Interviewer: A phenylalanine on a helix, with an asparagine close by, marks this site on a CxxC motif-containing protein from Bacillota. The binder is a nanobody.

The target sequence is: METKNYTCIVCPLSCQIALSIDNDEIIQVTGNTCRRGEEFARNEYKNPVRTLTTVVSLQNSEYRCLPVISDGSISKDKLMECLEFLKNIKVSAPVSGGDVIVEDILSTGVNIIAAKTIK

The starting design is: EVQLLESGGGEVQPGGSLRLSCAASGFTLSDYLMSWYRQAPGKQREWVSVIDTDGDTSYAESVKGRFTISRDNAKNTLYLQMSSLRAEDTAVYYCAKYSYGPTKILRAYWGQGTLVTVKP

In silico complex, binder last:
């Protein structure tokens, strides 16, 4: 049995919701004050999200790679496709840390930004 | 003026094949990262495939081995060859051009789409 905790964002109460999980199945939901809070927590567990961190090809530099990071969370089921897409991205130096490299990657609403400045 | 015009959509039976075309104007297609996306009714738009300026390609897992992206630089046209079509492939298919703006932000620009229907 495993417990996962979430902060509900559905309403201003910001409920702390606990999911009890056994064998990858949600067996109990506690801490929510409304039914939408329970649904939020179940959806967060079913569709886990991650910050994407990887490298892309860098041109016009002694370095061949540019570290990049997402400026938000990407669902786990889209993460592999984002990585496949990013294999084809080529960025030319100079680049400043924080520069948006890819806007709205794969229609996720999330940008990919440079994690490092490279002259 | 940048324009992307998709064509080649239509009705097909499961297991069938179609070739989609995206005619580009206002830019040289081979100078840009080009991609196909699709959107089924009531679903989010999903990425299908990309081809880069070197001709290297990548594919979404759901279409690998069945779809092939390519381009014809003389005709300034992007293609998506689809085979072994399934009901799940029914969607409006969009061509996308990626370009850098003045701040090196890579941004997608979309065509109007062409409908592919795979009849059960």
């Amino acid at each position: 049995m495993e417990t996962k905790n979430y902060t509900c964002i559905v309403c201003p109460l910001s409920c702390q919701i606990a999911l009890s999980i056994d064998n990858d199945e949600i067996i109990q939901v506690t801490g929510n004050t409304c039914r939408r809070g329970e649904e939020f927590a179940r959806n967060e567990y079913k569709n886990p999200v991650r910050t994407l961190t990887t490298v892309v090809s860098l041109q016009n530099s002694e370095y061949r790679c540019l570290p990049v990071i997402s400026d938000g969370s990407i669902s786990k089921d889209k993460l592999m496709e984002c990585l496949e897409f990013l294999k084809n991205i080529k960025v030319s130096a100079p680049v400043s840390g924080g520069d948006v490299i890819v806007e709205d990657i794969l229609s996720t609403g999330v940008n990919i930004i440079a994690a490092k400045t490279i002259k | 003026e940048v324009q992307l015009l998709e064509s080649g959509g239509g009705e097909v039976q499961p297991g069938g094949s179609l070739r989609l075309s995206c005619a580009a104007s206002g830019f040289t297609l081979s100078d840009y990262l080009m991609s196909w996306y699709r959107q089924a009714p009531g679903k989010q738009r999903e990425w299908v495939s990309v081809i880069d300026t070197d001709g290297d390609t990548s594919y979404a897992e759901s279409v690998k081995g069945r779809f092939t992206i390519s381009r014809d630089n003389a005709k300034n046209t992007l293609y998506l060859q689809m085979s072994s079509l399934r009901a799940e492939d029914t969607a409006v298919y969009y061509c996308a051009k990626y370009s850098y703006g003045p701040t090196k932000i890579l941004r997608a620009y979309w065509g109007q789409g062409t409908l592919v229907t795979v009849k059960p």

How do they meet?

Designer: Every structure and binding effect here is predicted, and none is measured. Numbering runs sequentially along each chain, not by an antibody scheme. The binder's CDR2 lies against the helix carrying target F85 and N88, while its CDR3 runs alongside target V100 to E103.

Interviewer: The first round is L29V, in CDR1, where the leucine makes no lasting target contact. How should it rank against the starting design?

Designer: Level with it, by prediction. Valine also stays off the target, which probably explains why. The start remains the current lead.

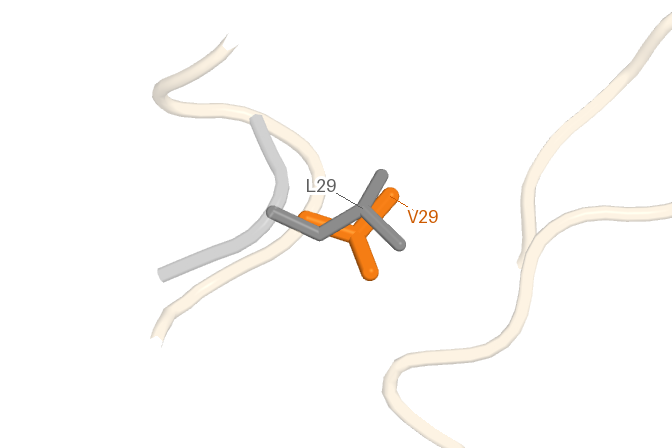
Binder edit L29V has no target residue near enough to draw; close-ups show old side chains in gray, new ones in orange and target residues in blue. In every panel, a dashed line is a polar contact in that particular model; the description keeps to bonds found in a majority of the models.

Interviewer: In CDR2, D52 rests against target N88 and hydrogen-bonds to it. Does D52W give the target a stronger partner?

Designer: No, a far weaker one is predicted. The variant has no reliable placement, so its contacts are unknown. The bulky indole may not fit where a short polar group sat.

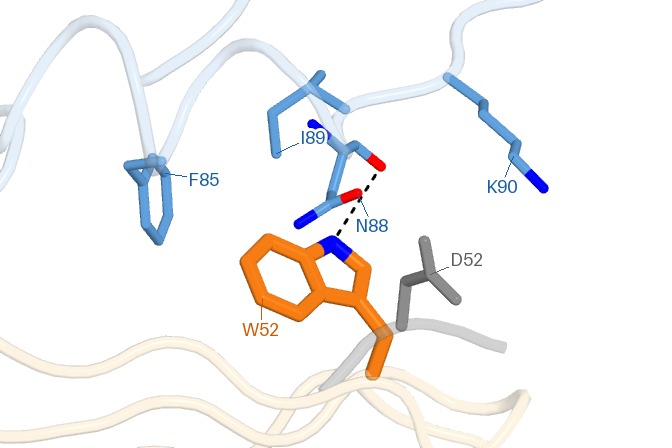
Binder edit D52W is shown with target F85, N88, I89 and K90.

Interviewer: L33A trims a CDR1 leucine that touches target F85 and N88. True or false: it binds about as well as the current lead?

Designer: True, as modelled, and the edit is not kept. Alanine loses those contacts, but binder L106 picks up target I89, which may compensate.

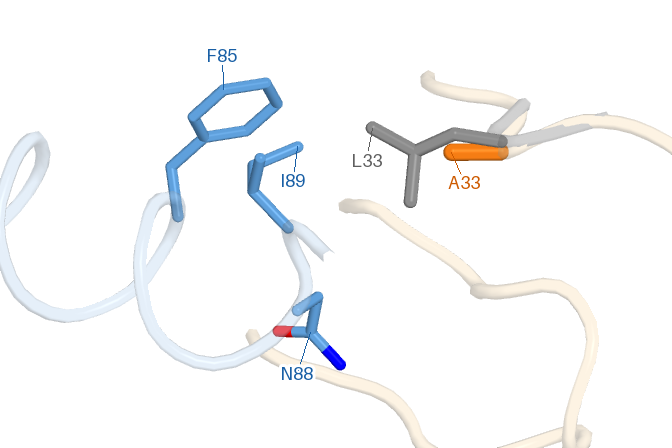
Binder edit L33A is shown with target F85, N88 and I89.

Interviewer: D52N+Y98K changes that aspartate beside target N88 and a CDR3 tyrosine lying against target F85. Characterise the outcome.

Designer: Greatly impaired predicted binding, with no dependable pose. Putting a charge in place of a ring beside target F85 is a plausible cause, but the two edits are not separated.

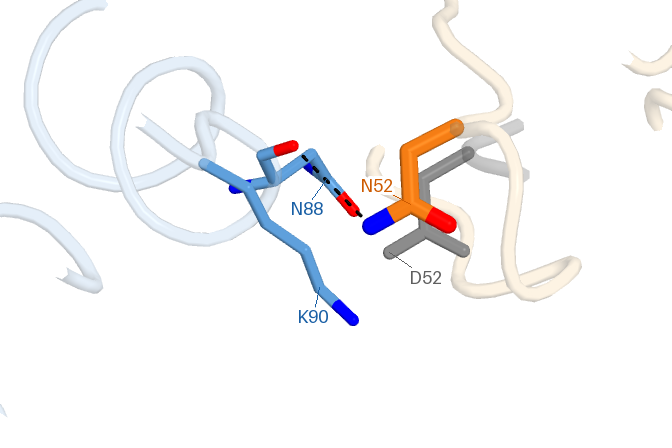
Binder edit D52N is shown with target N88 and K90.

Interviewer: In CDR2, V50 touches target F85 and N88; in CDR3, R107 leans on target E103 and forms a salt bridge with it. Does V50Q+R107K cost us anything?

Designer: Yes, predicted binding drops, and the placement becomes uncertain. Glutamine may suit the phenyl ring poorly, or lysine may replace arginine imperfectly.

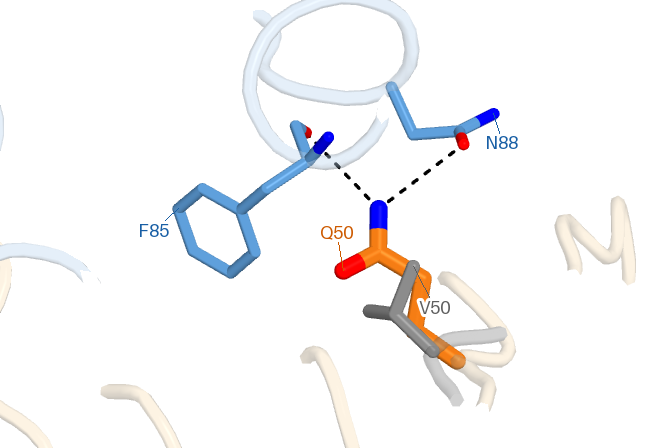
Binder edit V50Q is shown with target F85 and N88.

Interviewer: D52S+Y100R alters the partner of target N88 and a CDR3 tyrosine that hydrogen-bonds to the backbone of target K90. Where should it rank?

Designer: Level with the current lead in predicted binding, so the lead stays. Serine only grazes target N88, arginine bonds to the backbones of target K90 and I101, and binder A60 meets target E81. Losses and gains may cancel.

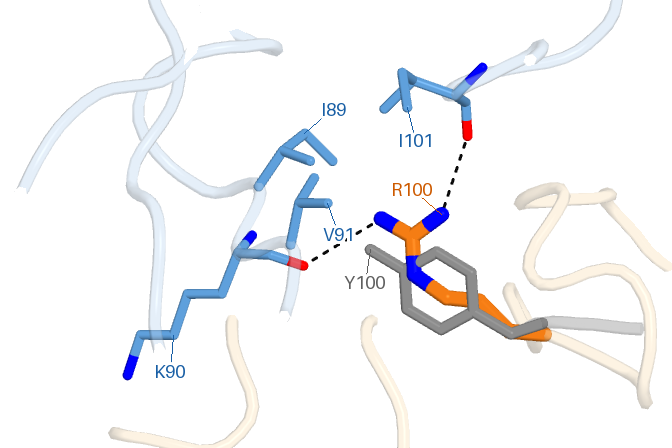
Binder edit Y100R is shown with target I89, K90, V91 and I101.

Interviewer: D56, in CDR2, hydrogen-bonds through its backbone to target N88. Does D56E make a stronger partner?

Designer: No, an equivalent one is expected, and it is not adopted. Glutamate keeps the charge and the bond, which presumably cares little about side-chain length.

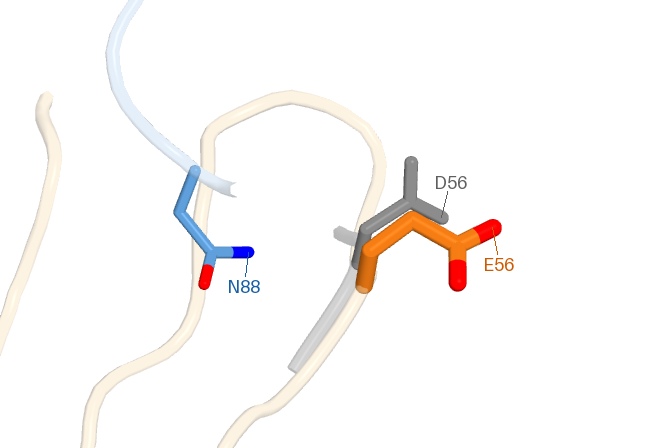
Binder edit D56E is shown with target N88.

Interviewer: D54Y+Y98V replaces a CDR2 aspartate salt-bridged to target K90, and the tyrosine on target F85. The claim is that binding stays about equal. True or false?

Designer: False; it is predicted to bind far worse. No trustworthy pose emerges. Losing the charge pair, the ring against target F85, or both could be responsible.

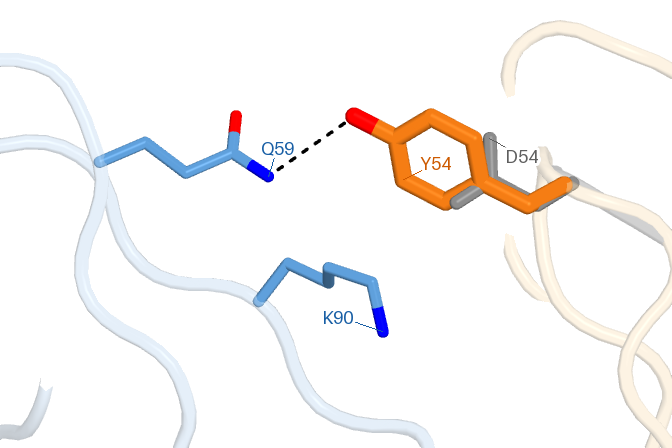
Binder edit D54Y is shown with target Q59 and K90.

Interviewer: D52L puts leucine where aspartate hydrogen-bonds to target N88. How would you characterise the result?

Designer: Severely impaired binding, as computed, and the contacts cannot be read with confidence. Leucine branches much like aspartate but is nonpolar, which suggests this spot needs polarity.

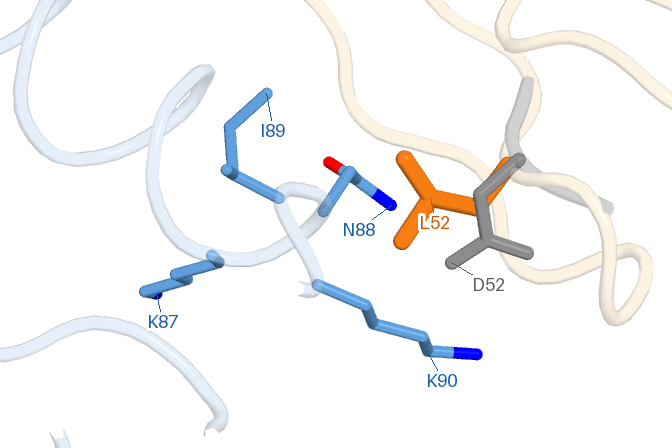
Binder edit D52L, laid onto the earlier design's pose, is shown with target K87, N88, I89 and K90.

Interviewer: D52E lengthens the same neighbour of target N88 by one carbon. Is there a cost?

Designer: Yes, a large predicted loss, again without a settled pose. Since the charge is unchanged, the likely problem is reach: the position seems to need a short side chain.

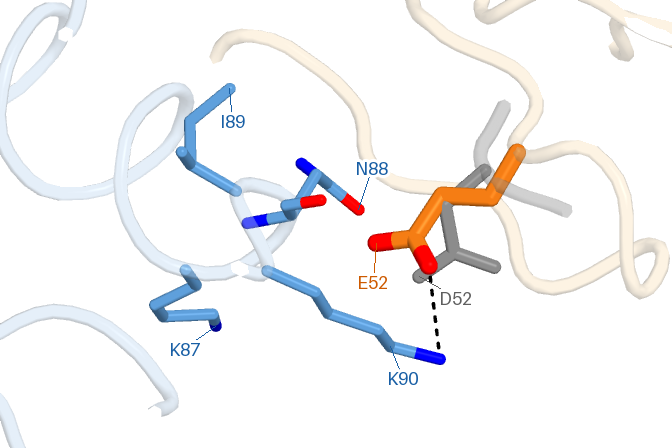
Binder edit D52E is shown with target K87, N88, I89 and K90.

Interviewer: Y100L+I105T lies in CDR3, where the tyrosine bonds to the backbone of target K90 and the isoleucine touches target V100. How does it rank?

Designer: Above the current lead in predicted binding, and it takes over. L100 has no stable target contact, but T105 hydrogen-bonds to the backbone of target V100 and sits against target V100 and E103. Binder L106 also reaches target I89. Threonine's hydroxyl plausibly suits that exposed backbone, though either edit could contribute.

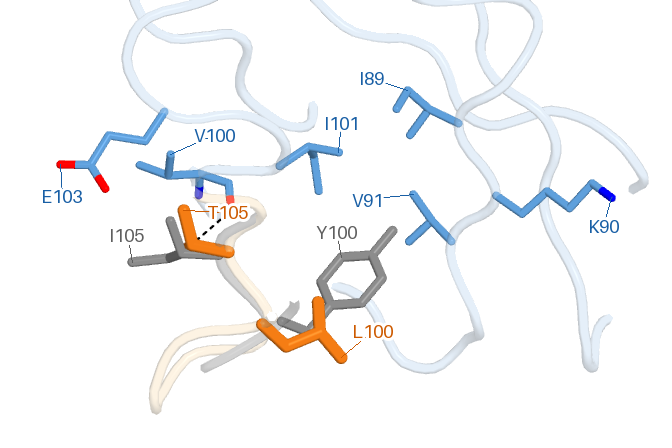
Binder edits Y100L+I105T are shown with target I89, K90, V91, V100, I101 and E103.

Interviewer: T105I+L106I reverts that threonine at target V100 and changes its neighbour, which touches target I89 and V102 and pairs backbones with target I101 and E103. Is this a stronger partner?

Designer: No, a weaker one, by prediction. I106 keeps the leucine's contacts and adds packing against target I101, while I105 loses the hydrogen bond and its contact with target E103. That fits a useful hydroxyl, but altered branching at binder position 106 may also matter.

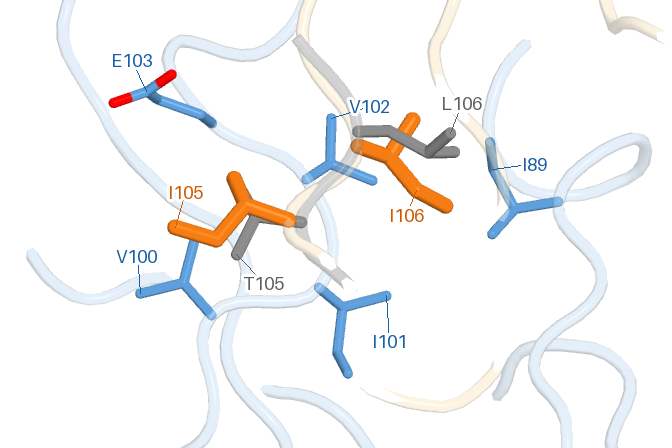
Binder edits T105I+L106I are shown with target I89, V100, I101, V102 and E103.

Interviewer: G101T replaces a CDR3 glycine with no persistent target contact. True or false: binding is about equal?

Designer: False; the variant is predicted to bind better and becomes the current lead. Threonine makes no persistent contact either, so the contacts don't explain it. It might restrict the loop to a useful shape.

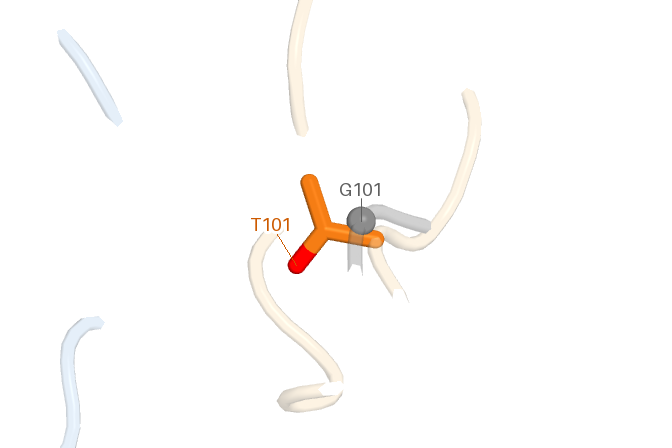
Binder edit G101T is shown, with no target residue close enough to draw.

Interviewer: D56Q+T105M changes the aspartate whose backbone bonds to target N88, and the threonine bonded to target V100. Characterise that one.

Designer: Impaired binding is expected. Q56 retains the backbone bond. M105 still touches target V100 and E103 but lacks the hydrogen bond, which again points to the hydroxyl, although the charge lost at binder position 56 could count too.

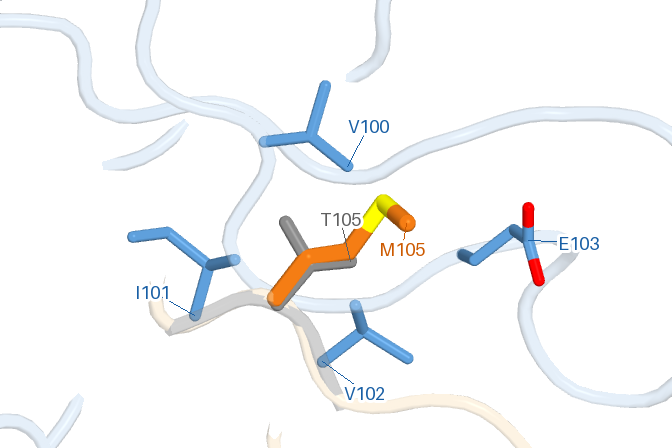
Binder edit T105M is shown with target V100, I101, V102 and E103.

Interviewer: In the current lead, V50 touches target F85 and N88, while D52 bonds to target N88 and now has a salt bridge to target K90. Does V50Y+D52N cost us anything?

Designer: No, it gains predicted binding, and both edits carry forward. Y50 lies against target F85 and hydrogen-bonds to target N88 and the backbones of target E84 and F85. N52 still bonds to target N88. Binder Y37 gains target S107, and binder L106 gains target F85.

The salt bridges to target K90 disappear, and binder W47 leaves target E84 and F85. Tyrosine's ring and hydroxyl may outweigh those losses, but its effect is not isolated. Asparagine being acceptable here also casts more suspicion on Y98K in the earlier pair.

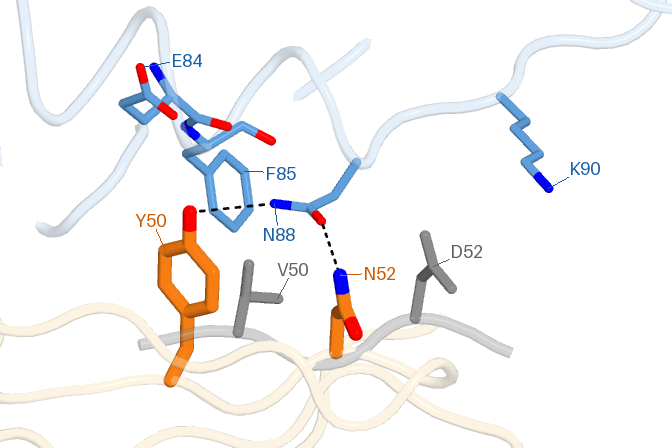
Binder edits V50Y+D52N are shown with target E84, F85, N88 and K90.

Interviewer: L33K puts lysine in place of the CDR1 leucine on target F85 and N88. Where does it rank?

Designer: Below the current lead, as modelled. Lysine touches only target F85, and binder Y50 loses its bond to target N88 while gaining contact with target L106. Alanine was tolerated in the starting design, so the trouble may be a long, charged chain disturbing this cluster.

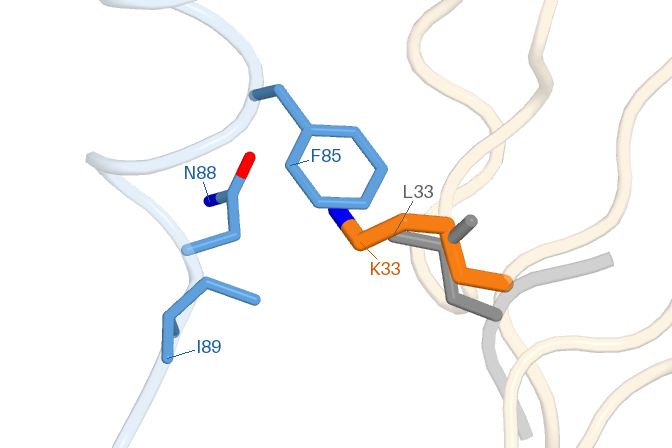
Binder edit L33K is shown with target F85, N88 and I89.

Interviewer: Binder L106 now touches target F85 and V102 alongside its backbone pairing, and binder R107 has its salt bridge to target E103. Does L106I+R107Y give a stronger partner?

Designer: No, the prediction is a weaker one. I106 keeps the pairing but trades target F85 for I89. Y107 rests on target E103 without a salt bridge. Either the shifted packing or the missing positive charge could explain it.

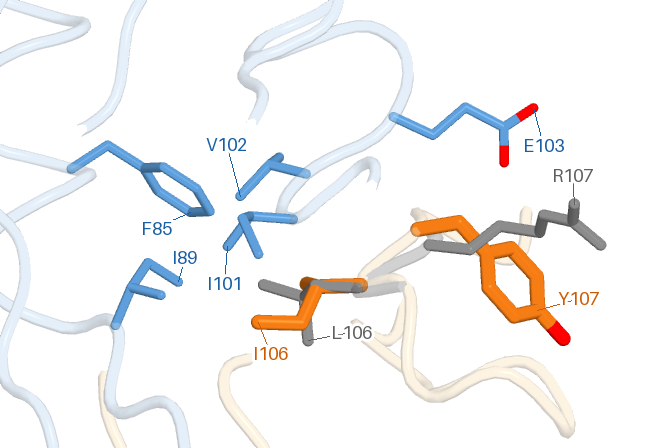
Binder edits L106I+R107Y are shown with target F85, I89, I101, V102 and E103.

Interviewer: L33T+Y98M changes the leucine on target F85 and N88, and the tyrosine on target F85. True or false: it binds about as well as the current lead?

Designer: False; its computed binding is far worse, and the pose shifts. T33 comes off the target, while M98 still touches target F85. Binder Y37 loses target L106 and S107, binder W47 regains target E84 and F85, and binder Y50 bonds to the backbone of target N88 instead of its side chain. The ring at binder position 98 may help hold the orientation, though it is never changed alone.

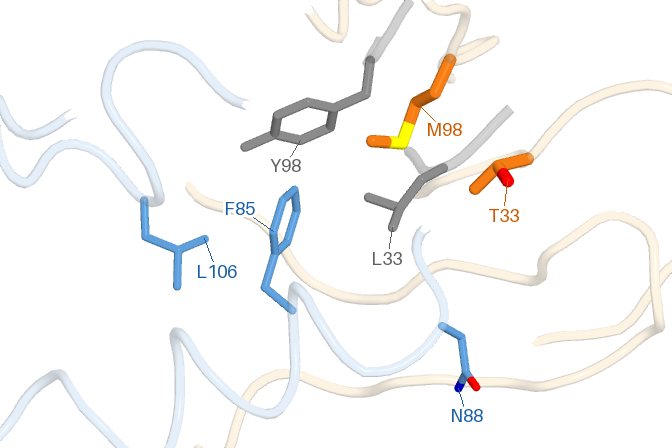
Binder edits L33T+Y98M are shown with target F85, N88 and L106.

Interviewer: Which design comes out best overall?

Designer: The one carrying V50Y+D52N+Y100L+G101T+I105T. It is predicted to bind far better than the start, and its interface is modelled with confidence.

Its sequence is: EVQLLESGGGEVQPGGSLRLSCAASGFTLSDYLMSWYRQAPGKQREWVSYINTDGDTSYAESVKGRFTISRDNAKNTLYLQMSSLRAEDTAVYYCAKYSLTPTKTLRAYWGQGTLVTVKP

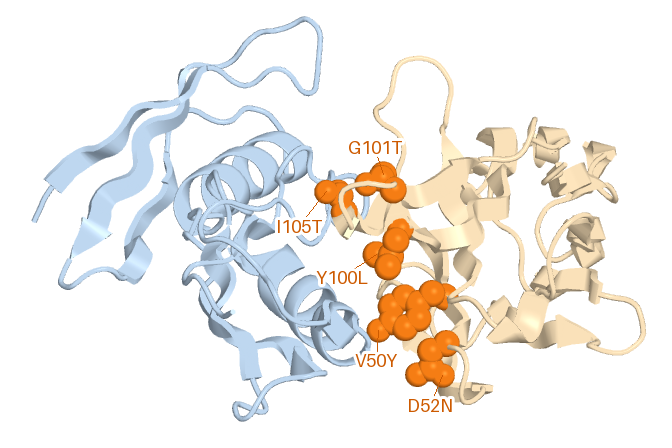
The whole final complex is shown with the target in pale blue, the binder in pale orange and side chains that differ from the start as orange spheres.

Interviewer: What does this target want from a binder?

Designer: Around target F85 and N88, the predictions favor aromatic packing combined with hydrogen bonds. On the binder, that means tyrosines at 50 and 98, leucine at 33, and a short polar residue such as asparagine at 52. Framework Y37 and W47 extend the contact to target E81, L106 and S107.

Along target V100 to E103, they favor a CDR3 with threonine at 105 to bond to the backbone, leucine at 106 to pack while its main chain pairs, and arginine at 107 to meet target E103. Threonine at binder position 101 helps without steady contact, and salt bridges to target K90 appear dispensable.

They disfavor long, bulky or nonpolar side chains at binder position 52, and lysine at 33. Every variant replacing binder Y98, T105, L106 or R107 also loses predicted binding, so those are best kept, although that evidence comes entirely from paired edits.